The target is 3-oxoacyl-[acyl-carrier-protein] reductase from the Terrabacteria group, and the sequence shown may be one domain of it.

Target sequence: MRKQEYGKIVNISSTSSWGNMGQANYSAAKTGVIGLTRTLAKENGAKNITVNAIAPGQIDTDMTRNIPENIKMMGIMLTPAGRMGNPSEVASVVSFLASDDSSFVNGECISVSGGFLMP

Starting binder sequence: QRHPIVLRASKSSGPYRFPAPGARYSALRSKSSPAAEVVVYEDEDDDDVVVEIDADGDPEEVVELLRELGIPPDIIEILRAPLKVGRPAVINIF

This is the structural model for those sequences.
């Protein structure tokens, strides 16, 4: 395997659709990704590789448009921002974590959620 | 040598559907554009779909290739950011 002198690893918690997962499923997926992210960050820290995570909340995607309206409304009501997020709002955070602007950010998880399920 | 942008997603992890498993390798090259190369394959050991992208390609040409290959639009939006940076990155979707 070739030695890697630079890299960005971004782990995205897949709550199946970036929205509408139950609260327990969202929390479990986020927790699992955090644990993995921290382990990988430690293992790769000396190689100039950062490992970070994103936990998306309720995101308005083509996939979520077919979810029953009562389920979508429940997710929105649990979101302090009072709306679903856009895919571009997730992509912006991926851009930050994949760039040199985040060079000293390592082992972190950023919730991109509008405040959905804040502990 | 160049280091690719890699997207890895479990086939069992959600509503996303990636290109058919029979497309273990797909490489596209256009004479009228900068060389852009995308390889889609299945990692049989982990039941994952892997999309490898040459990071040196024109980002918009890569996006067009991804659309033609059937990569979901929301996944393409995630990949725009690493493509703009043009540096090695691994994106894992769980």
């Amino acid at each position: 395997m070739r030695k890697q002198e630079y890299g960005k690893i971004v782990n995205i918690s897949s709550t199946s659709s970036w929205g509408n997962m139950g609260q327990a499923n969202y929390s479990a997926a986020k927790t699992g990704v955090i644990g993995l992210t921290r382990t990988l960050a430690k293992e790769n820290g000396a190689k100039n590789i950062t490992v970070n995570a994103i936990a998306p909340g309720q995101i308005d995607t083509d996939m979520t448009r077919n979810i029953p309206e009562n389920i979508k409304m429940m997710g929105i009501m649990l979101t302090p921002a009072g709306r679903m997020g856009n895919p571009s709002e997730v992509a912006s955070v991926v851009s930050f974590l994949a760039s040199d602007d985040s060079s000293f950010v390592n082992g972190e998880c950023i919730s991109v959620s509008g405040g959905f399920l804040m502990p | 040598q160049r280091h690719p942008i890699v997207l890895r997603a479990s086939k069992s992890s959600g509503p996303y559907r990636f290109p058919a498993p029979g497309a273990r390798y797909s490489a596209l090259r256009s004479k009228s554009s900068p060389a852009a190369e995308v390889v889609v394959y299945e990692d049989e050991d982990d039941d994952d779909v892997v999309v490898e992208i040459d990071a040196d390609g024109d980002p918009e040409e890569v996006v067009e290739l991804l659309r033609e290959l059937g990569i979901p639009p929301d996944i393409i939006e995630i990949l725009r950011a690493p493509l703009k940076v043009g540096r090695p990155a691994v994106i894992n979707i769980f």

Every structure here, and every stated effect on binding, comes from a prediction model and not from a laboratory measurement.

Take the starting design as the baseline. What happens with methionine in place of Arg17, asparagine in place of Glu77 and tryptophan in place of Phe94, the last residue of the binder?

Result: this variant is predicted to bind much worse, and the baseline stays. In the baseline, Phe94 lies against the target's Asn11, Val33 and Leu36, and its backbone hydrogen-bonds with Ile12. Arg17 has no lasting contact, and Glu77 only grazes Ala91. The model finds no reliable placement for the variant, so there are no new contacts to compare. Tryptophan is also aromatic but larger, and may not fit where phenylalanine did, though the three mutations are not separated.

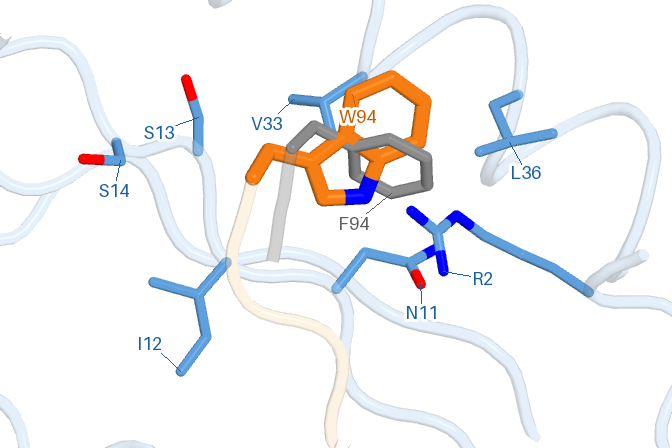
Tryptophan in place of Phe94, with the old side chain in gray, the new one in orange and target residues including Asn11, Val33 and Leu36 in blue. Only one of the repeated predictions is pictured each time, with dashes for its possible hydrogen bonds; some don't hold up in repeat predictions, and the text doesn't count them.

Now a single mutation in a binder loop: what does lysine in place of Arg87 do?

Result: predicted binding is essentially unchanged, so the baseline is kept. Arg87 rests against the target's Tyr6 and forms a salt bridge with Asp100, and Lys87 does both as well. The neighboring Pro88 gains a backbone hydrogen bond with Lys8. Both side chains are positively charged, which probably explains why they are interchangeable here.

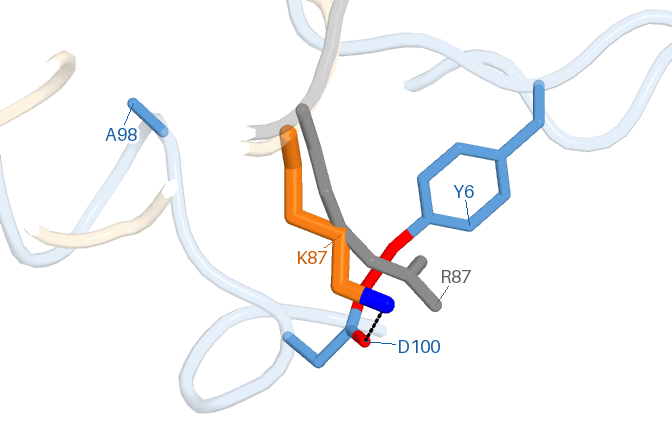
Lysine in place of Arg87, near the target's Tyr6 and Asp100.

Can larger or more flexible side chains help? Consider leucine in place of Pro82 and tyrosine in place of Val85, both on the binder's second helix, with methionine in place of Ile91 on its last strand.

Result: the variant is predicted to bind worse, and the baseline stands. Leu82 keeps the old contact with Val94 and adds Ser95. Tyr85 trades Ser99 for Ala91, Ser92 and Ser95, while Met91 still meets Ile12 and Val94. But the binder moves: Pro15 and Tyr16 come away from Met63, and Arg87 loses its salt bridge with Asp100. Losing that pairing of opposite charges may contribute, but no single mutation can be blamed.

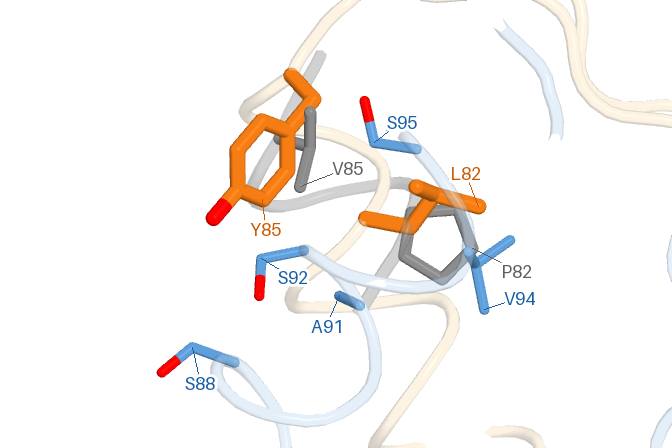
Tyrosine in place of Val85 and leucine in place of Pro82, near the target's Ala91, Val94 and Ser95.

What if the baseline takes glutamine in place of His3, aspartate in place of Glu77 and phenylalanine in place of Pro82?

Result: predicted binding is reduced, and the mutations are dropped. Phe82 reaches Ser95 and Ala98 as well as Val94, and Gln3 newly meets Tyr6. Asp77 gains Thr61 and Pro87 but sits near the target's Asp62. The binder shifts again, and Pro15 and Tyr16 lose Met63. Two negative charges close together, Asp77 and Asp62, may be part of the cost.

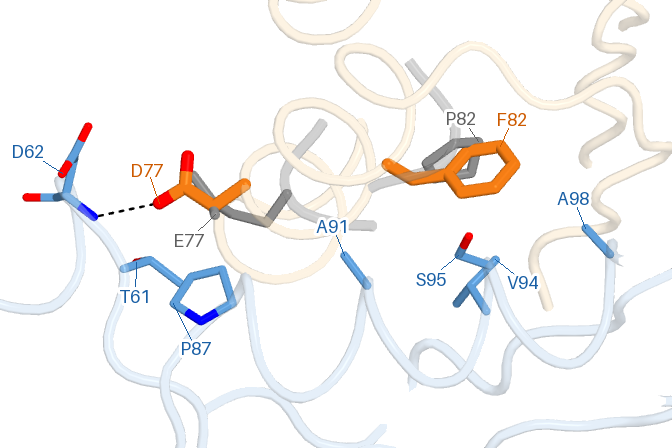
Phenylalanine in place of Pro82 and aspartate in place of Glu77, near the target's Asp62, Pro87 and Val94.

How does the baseline respond to arginine in place of Gly14, alanine in place of Asp74 and valine in place of Ala81?

Result: predicted binding is weaker, so the baseline remains. Position 14 has no lasting target contact before or after. Ala74 still meets Thr61, and adds Trp18 and a backbone hydrogen bond to Asp62. Val81 keeps Ser95. Elsewhere, Pro15 leaves Met63 and Val85 leaves Ser99. These local gains do not account for the result, and the contacts give no clear reason.

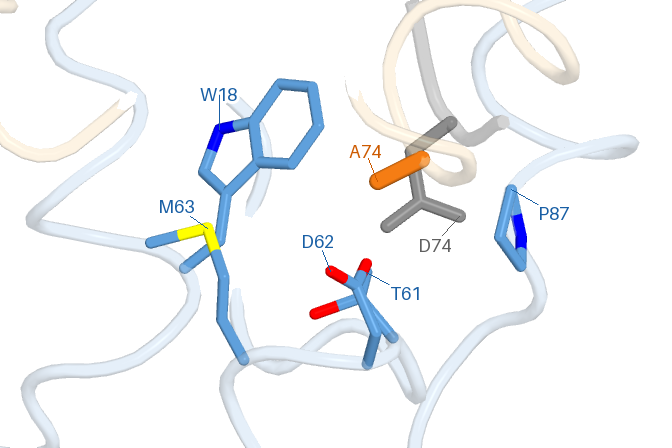
Alanine in place of Asp74, near the target's Trp18, Thr61 and Asp62.

What about asparagine in place of Asp74, alanine in place of Ile78 and threonine in place of Phe94?

Result: the variant is predicted to bind far worse, and the baseline holds. Asp74 had been touching Thr61, Ile78 only brushed Ile12, Ala91 and Val94, and Phe94 covered Asn11, Val33 and Leu36. The model cannot place the variant dependably. Threonine is smaller than phenylalanine and not aromatic, so it probably cannot cover the same surface, but the other two mutations may also matter.

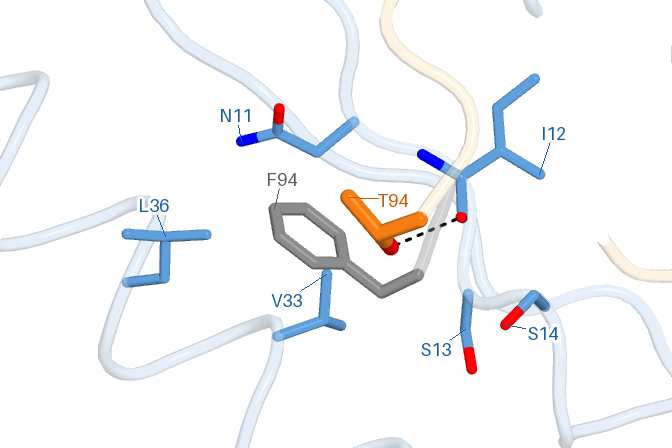
Threonine in place of Phe94, near the target's Asn11, Val33 and Leu36.

Does the baseline gain or lose from glutamate in place of Asp74, lysine in place of Arg87 and glutamate in place of Val90 on the last strand?

Result: predicted binding is improved, and all three mutations carry forward into a new baseline. Glu74 keeps Thr61 and adds Pro87, although it lies near the like-charged Asp62. Lys87 keeps Tyr6 and the salt bridge with Asp100. Glu90 retains the backbone hydrogen bonds with Lys8 and Val10, which do not depend on its side chain. Since lysine at 87 made little difference alone, the gain probably involves the other two, which are not separated.

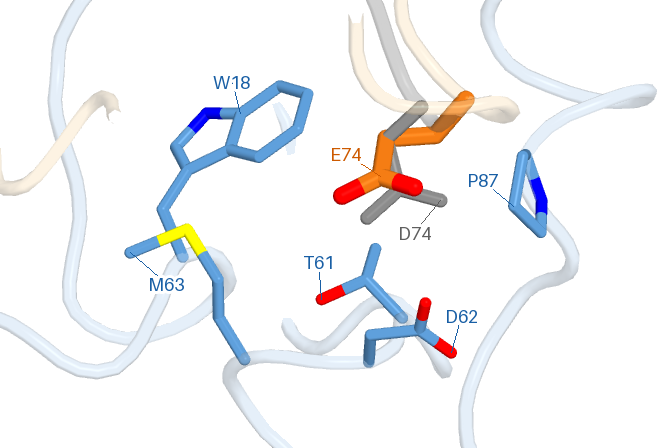
Glutamate in place of Asp74, near the target's Thr61, Asp62 and Pro87.

With that baseline, what follows from lysine in place of Pro15, asparagine in place of Ile75 and tryptophan in place of Pro82?

Result: predicted binding is much weaker, and the baseline is unchanged. Trp82 lies over Ala91 and Val94, where Pro82 had only grazed Ala98. Lys15 gives up the contact Pro15 made with Met63, and Asn75 makes only slight contacts around Ile12 to Thr15. The binder shifts, and Ile78 loses Ile12. A charged lysine suits greasy Met63 poorly, which may be one factor among several.

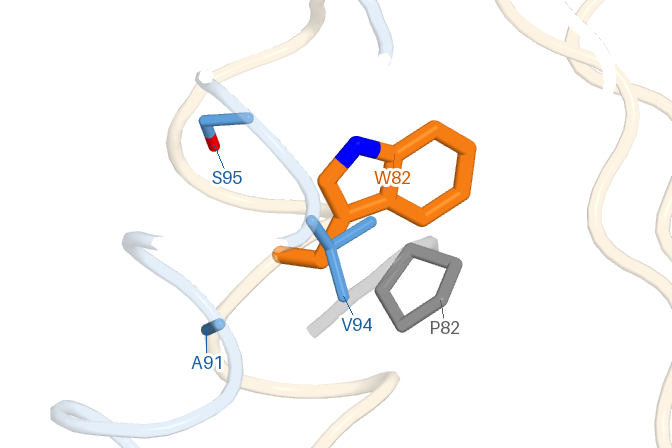
Tryptophan in place of Pro82, near the target's Ala91, Val94 and Ser95.

Would isoleucine in place of Tyr16, tyrosine in place of Lys87 and tryptophan in place of Glu90 serve the baseline better?

Result: this variant is predicted to bind worse and is set aside. Trp90 keeps the backbone bonds with Lys8 and Val10 and spreads over Met1, Gln4, Gly7 and Ile9. Tyr87 meets Ser99 and Asp100 but gives up Tyr6 and the salt bridge. Ile16 loses Tyr16's faint touch on Ser14 and Trp18. Tyrosine carries no positive charge to pair with Asp100, a likely but unproven part of the loss.

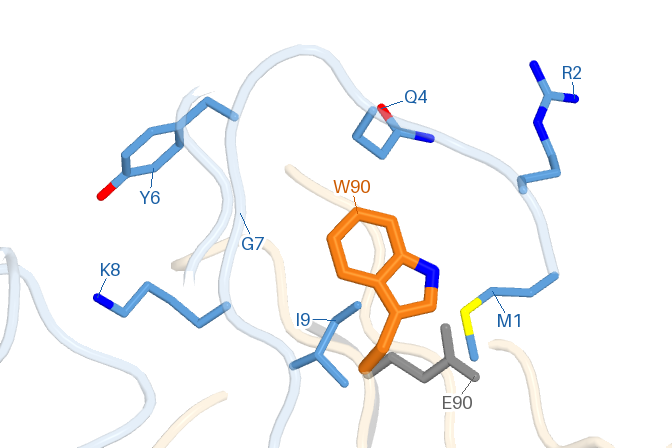
Tryptophan in place of Glu90, near the target's Met1, Gln4, Gly7 and Ile9.

Next, one mutation in the middle of the last strand: how does phenylalanine in place of Asn92 fare?

Result: predicted binding is drastically reduced, and the baseline stays. The backbone hydrogen bonds with Val10 and Ile12 survive. What disappears is the hydrogen bond between Asn92 and the target's Asn11, and Phe92 lies against Ile9 instead. Phenylalanine's side chain cannot form that polar bond, which is the likeliest reason.

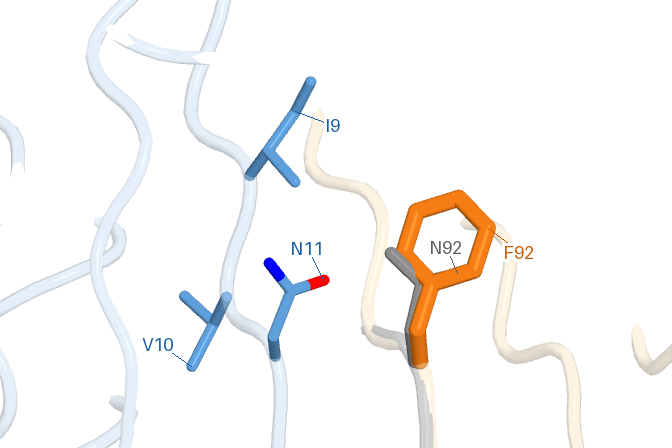
Phenylalanine in place of Asn92, near the target's Ile9, Val10 and Asn11.

Helix position 74 again: what does phenylalanine in place of Glu74 do by itself?

Result: predicted binding is about the same, so the baseline keeps Glu74. Phe74 still meets Thr61 and Pro87, adds Trp18, and removes the negative charge near Asp62. Neither change shifts the prediction noticeably, which suggests that this spot accepts both kinds of side chain.

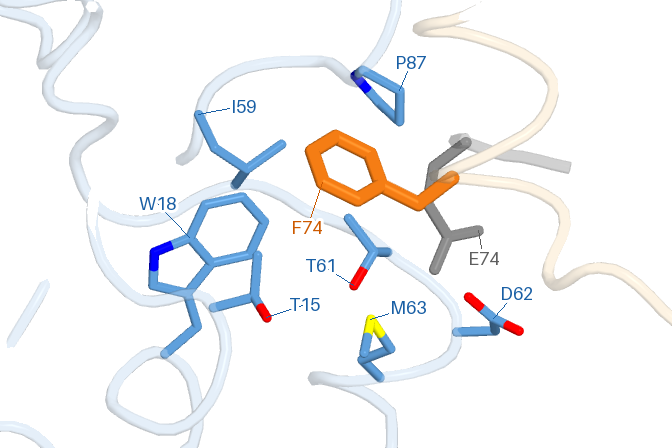
Phenylalanine in place of Glu74, near the target's Trp18, Thr61 and Pro87.

What if arginine in place of Glu74, leucine in place of Ile93 and aspartate in place of Phe94 are combined?

Result: the variant is predicted to bind far worse, and the baseline is retained. Before, Ile93 touched Ile12, while Phe94 covered Asn11, Val33 and Leu36 and its backbone bonded with Ile12 and Ser14. No trustworthy placement emerges for the variant. A charged aspartate is a poor match for Val33 and Leu36, a plausible reason that the grouped mutations leave unconfirmed.

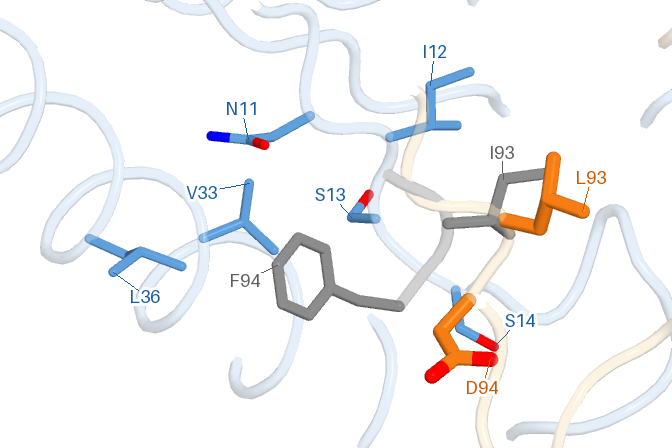
Aspartate in place of Phe94 and leucine in place of Ile93, near the target's Asn11, Ile12 and Val33.

Position 82 returns, this time with a small side chain: what does alanine in place of Pro82 do alone?

Result: predicted binding is stronger, and Ala82 joins the baseline. Pro82 had only a faint touch on Ala98, and Ala82 has no lasting contact at all. The changes are nearby: Tyr16 regains Met63, Ala81 moves from Ser95 to Ala91, and Val85 reaches Ser95, while Ile78 loses Ile12 and Pro88 loses its backbone bond with Lys8. The smaller alanine may let the helix settle better.

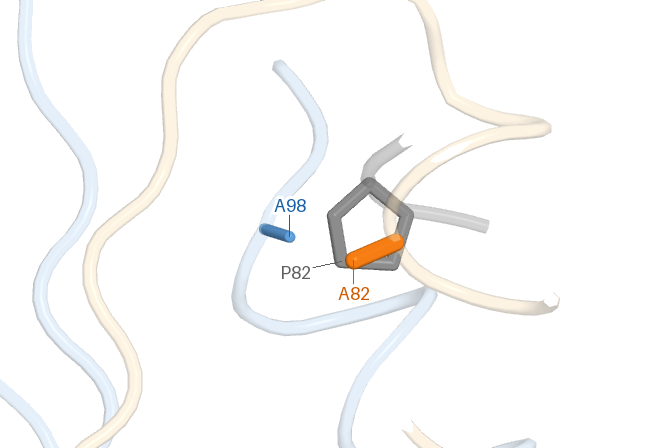
Alanine in place of Pro82, near the target's Ala98.

Far from the target, what does valine in place of Lys11 change?

Result: the variant is predicted to bind worse, so Lys11 stays. Neither side chain has a lasting contact with the target, and Ile78 even gains Ile12. The contacts do not explain the loss.

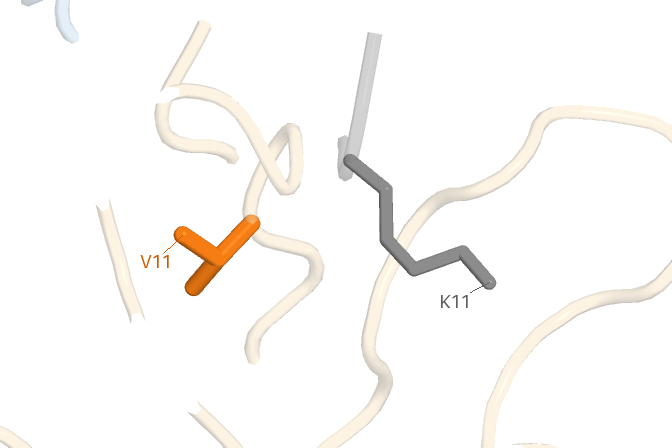
Valine in place of Lys11, with no target residue close enough to be drawn.

And leucine in place of Ala9, glutamate in place of Ser10 and proline in place of Ser26, all on the binder's early strands?

Result: predicted binding is reduced, and the baseline stands. None of these positions touches the target before or after. Pro15 and Tyr16 lose Met63, and Ile91 swaps Ile12 for Val10. Proline can disturb a strand, a possible indirect cause, but the mutations came together.

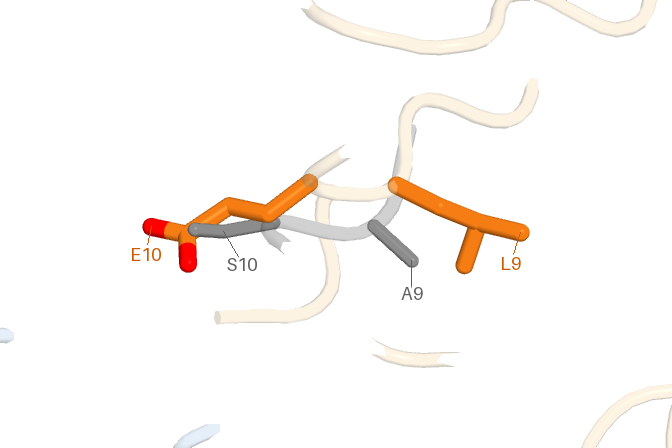
Leucine in place of Ala9 and glutamate in place of Ser10, with no target residue close enough to be drawn.

Finally, what does glutamate in place of Pro73, on the second helix, do?

Result: predicted binding stays level, and the baseline is kept. Pro73 only skimmed Asp62, and Glu73 makes no lasting contact, so there was probably little to lose.

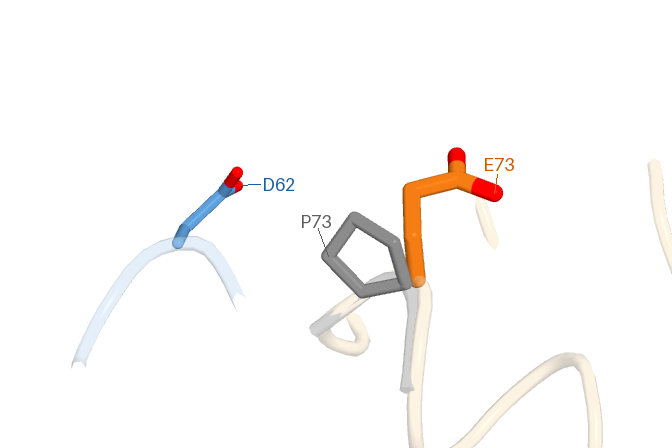
Glutamate in place of Pro73, near the target's Asp62.

The overall best is therefore the baseline with Glu74, Ala82, Lys87 and Glu90, predicted to bind far better than the starting design.

Final binder sequence: QRHPIVLRASKSSGPYRFPAPGARYSALRSKSSPAAEVVVYEDEDDDDVVVEIDADGDPEEVVELLRELGIPPEIIEILRAALKVGKPAEINIF

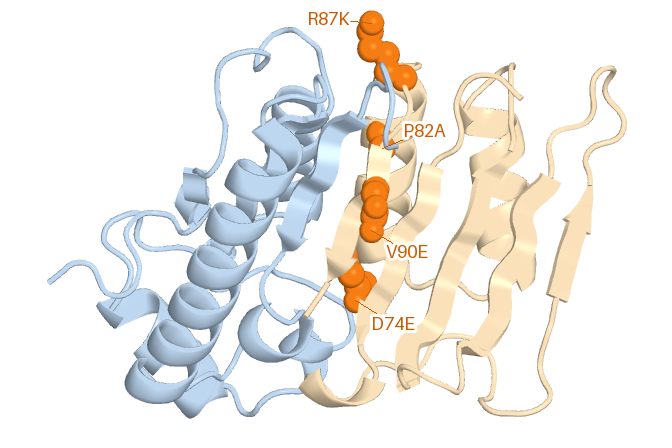
The whole final complex, with the target in pale blue, the binder in pale orange and the side chains that differ from the start as orange spheres.

What does this target want from a binder? The predictions favor a last strand that pairs with the target's Lys8, Val10 and Ile12 through its backbone. Within it, Asn92 has the clearest case: it bonds to Asn11, and phenylalanine there, tested alone, is predicted to be very costly. Phe94 appears to need its aromatic, greasy side chain against Val33 and Leu36. Tryptophan, threonine and aspartate all accompany severe predicted losses, though never alone.

Position 87 favors a positive charge facing Asp100, supplied equally well by arginine or lysine. On the helix, position 82 favors small alanine; leucine, phenylalanine and tryptophan appear only in weaker variants, always with other mutations. Position 74 accepts glutamate or phenylalanine, while alanine, asparagine and arginine there remain unresolved. Glu90 belongs to an improved group, but its own share is unknown.

It also seems wise to keep Pro15 and Tyr16 near Met63, though that evidence is indirect, and to avoid assuming that residues away from the interface are free to change, as Lys11 shows. More contacts alone do not guarantee a better prediction.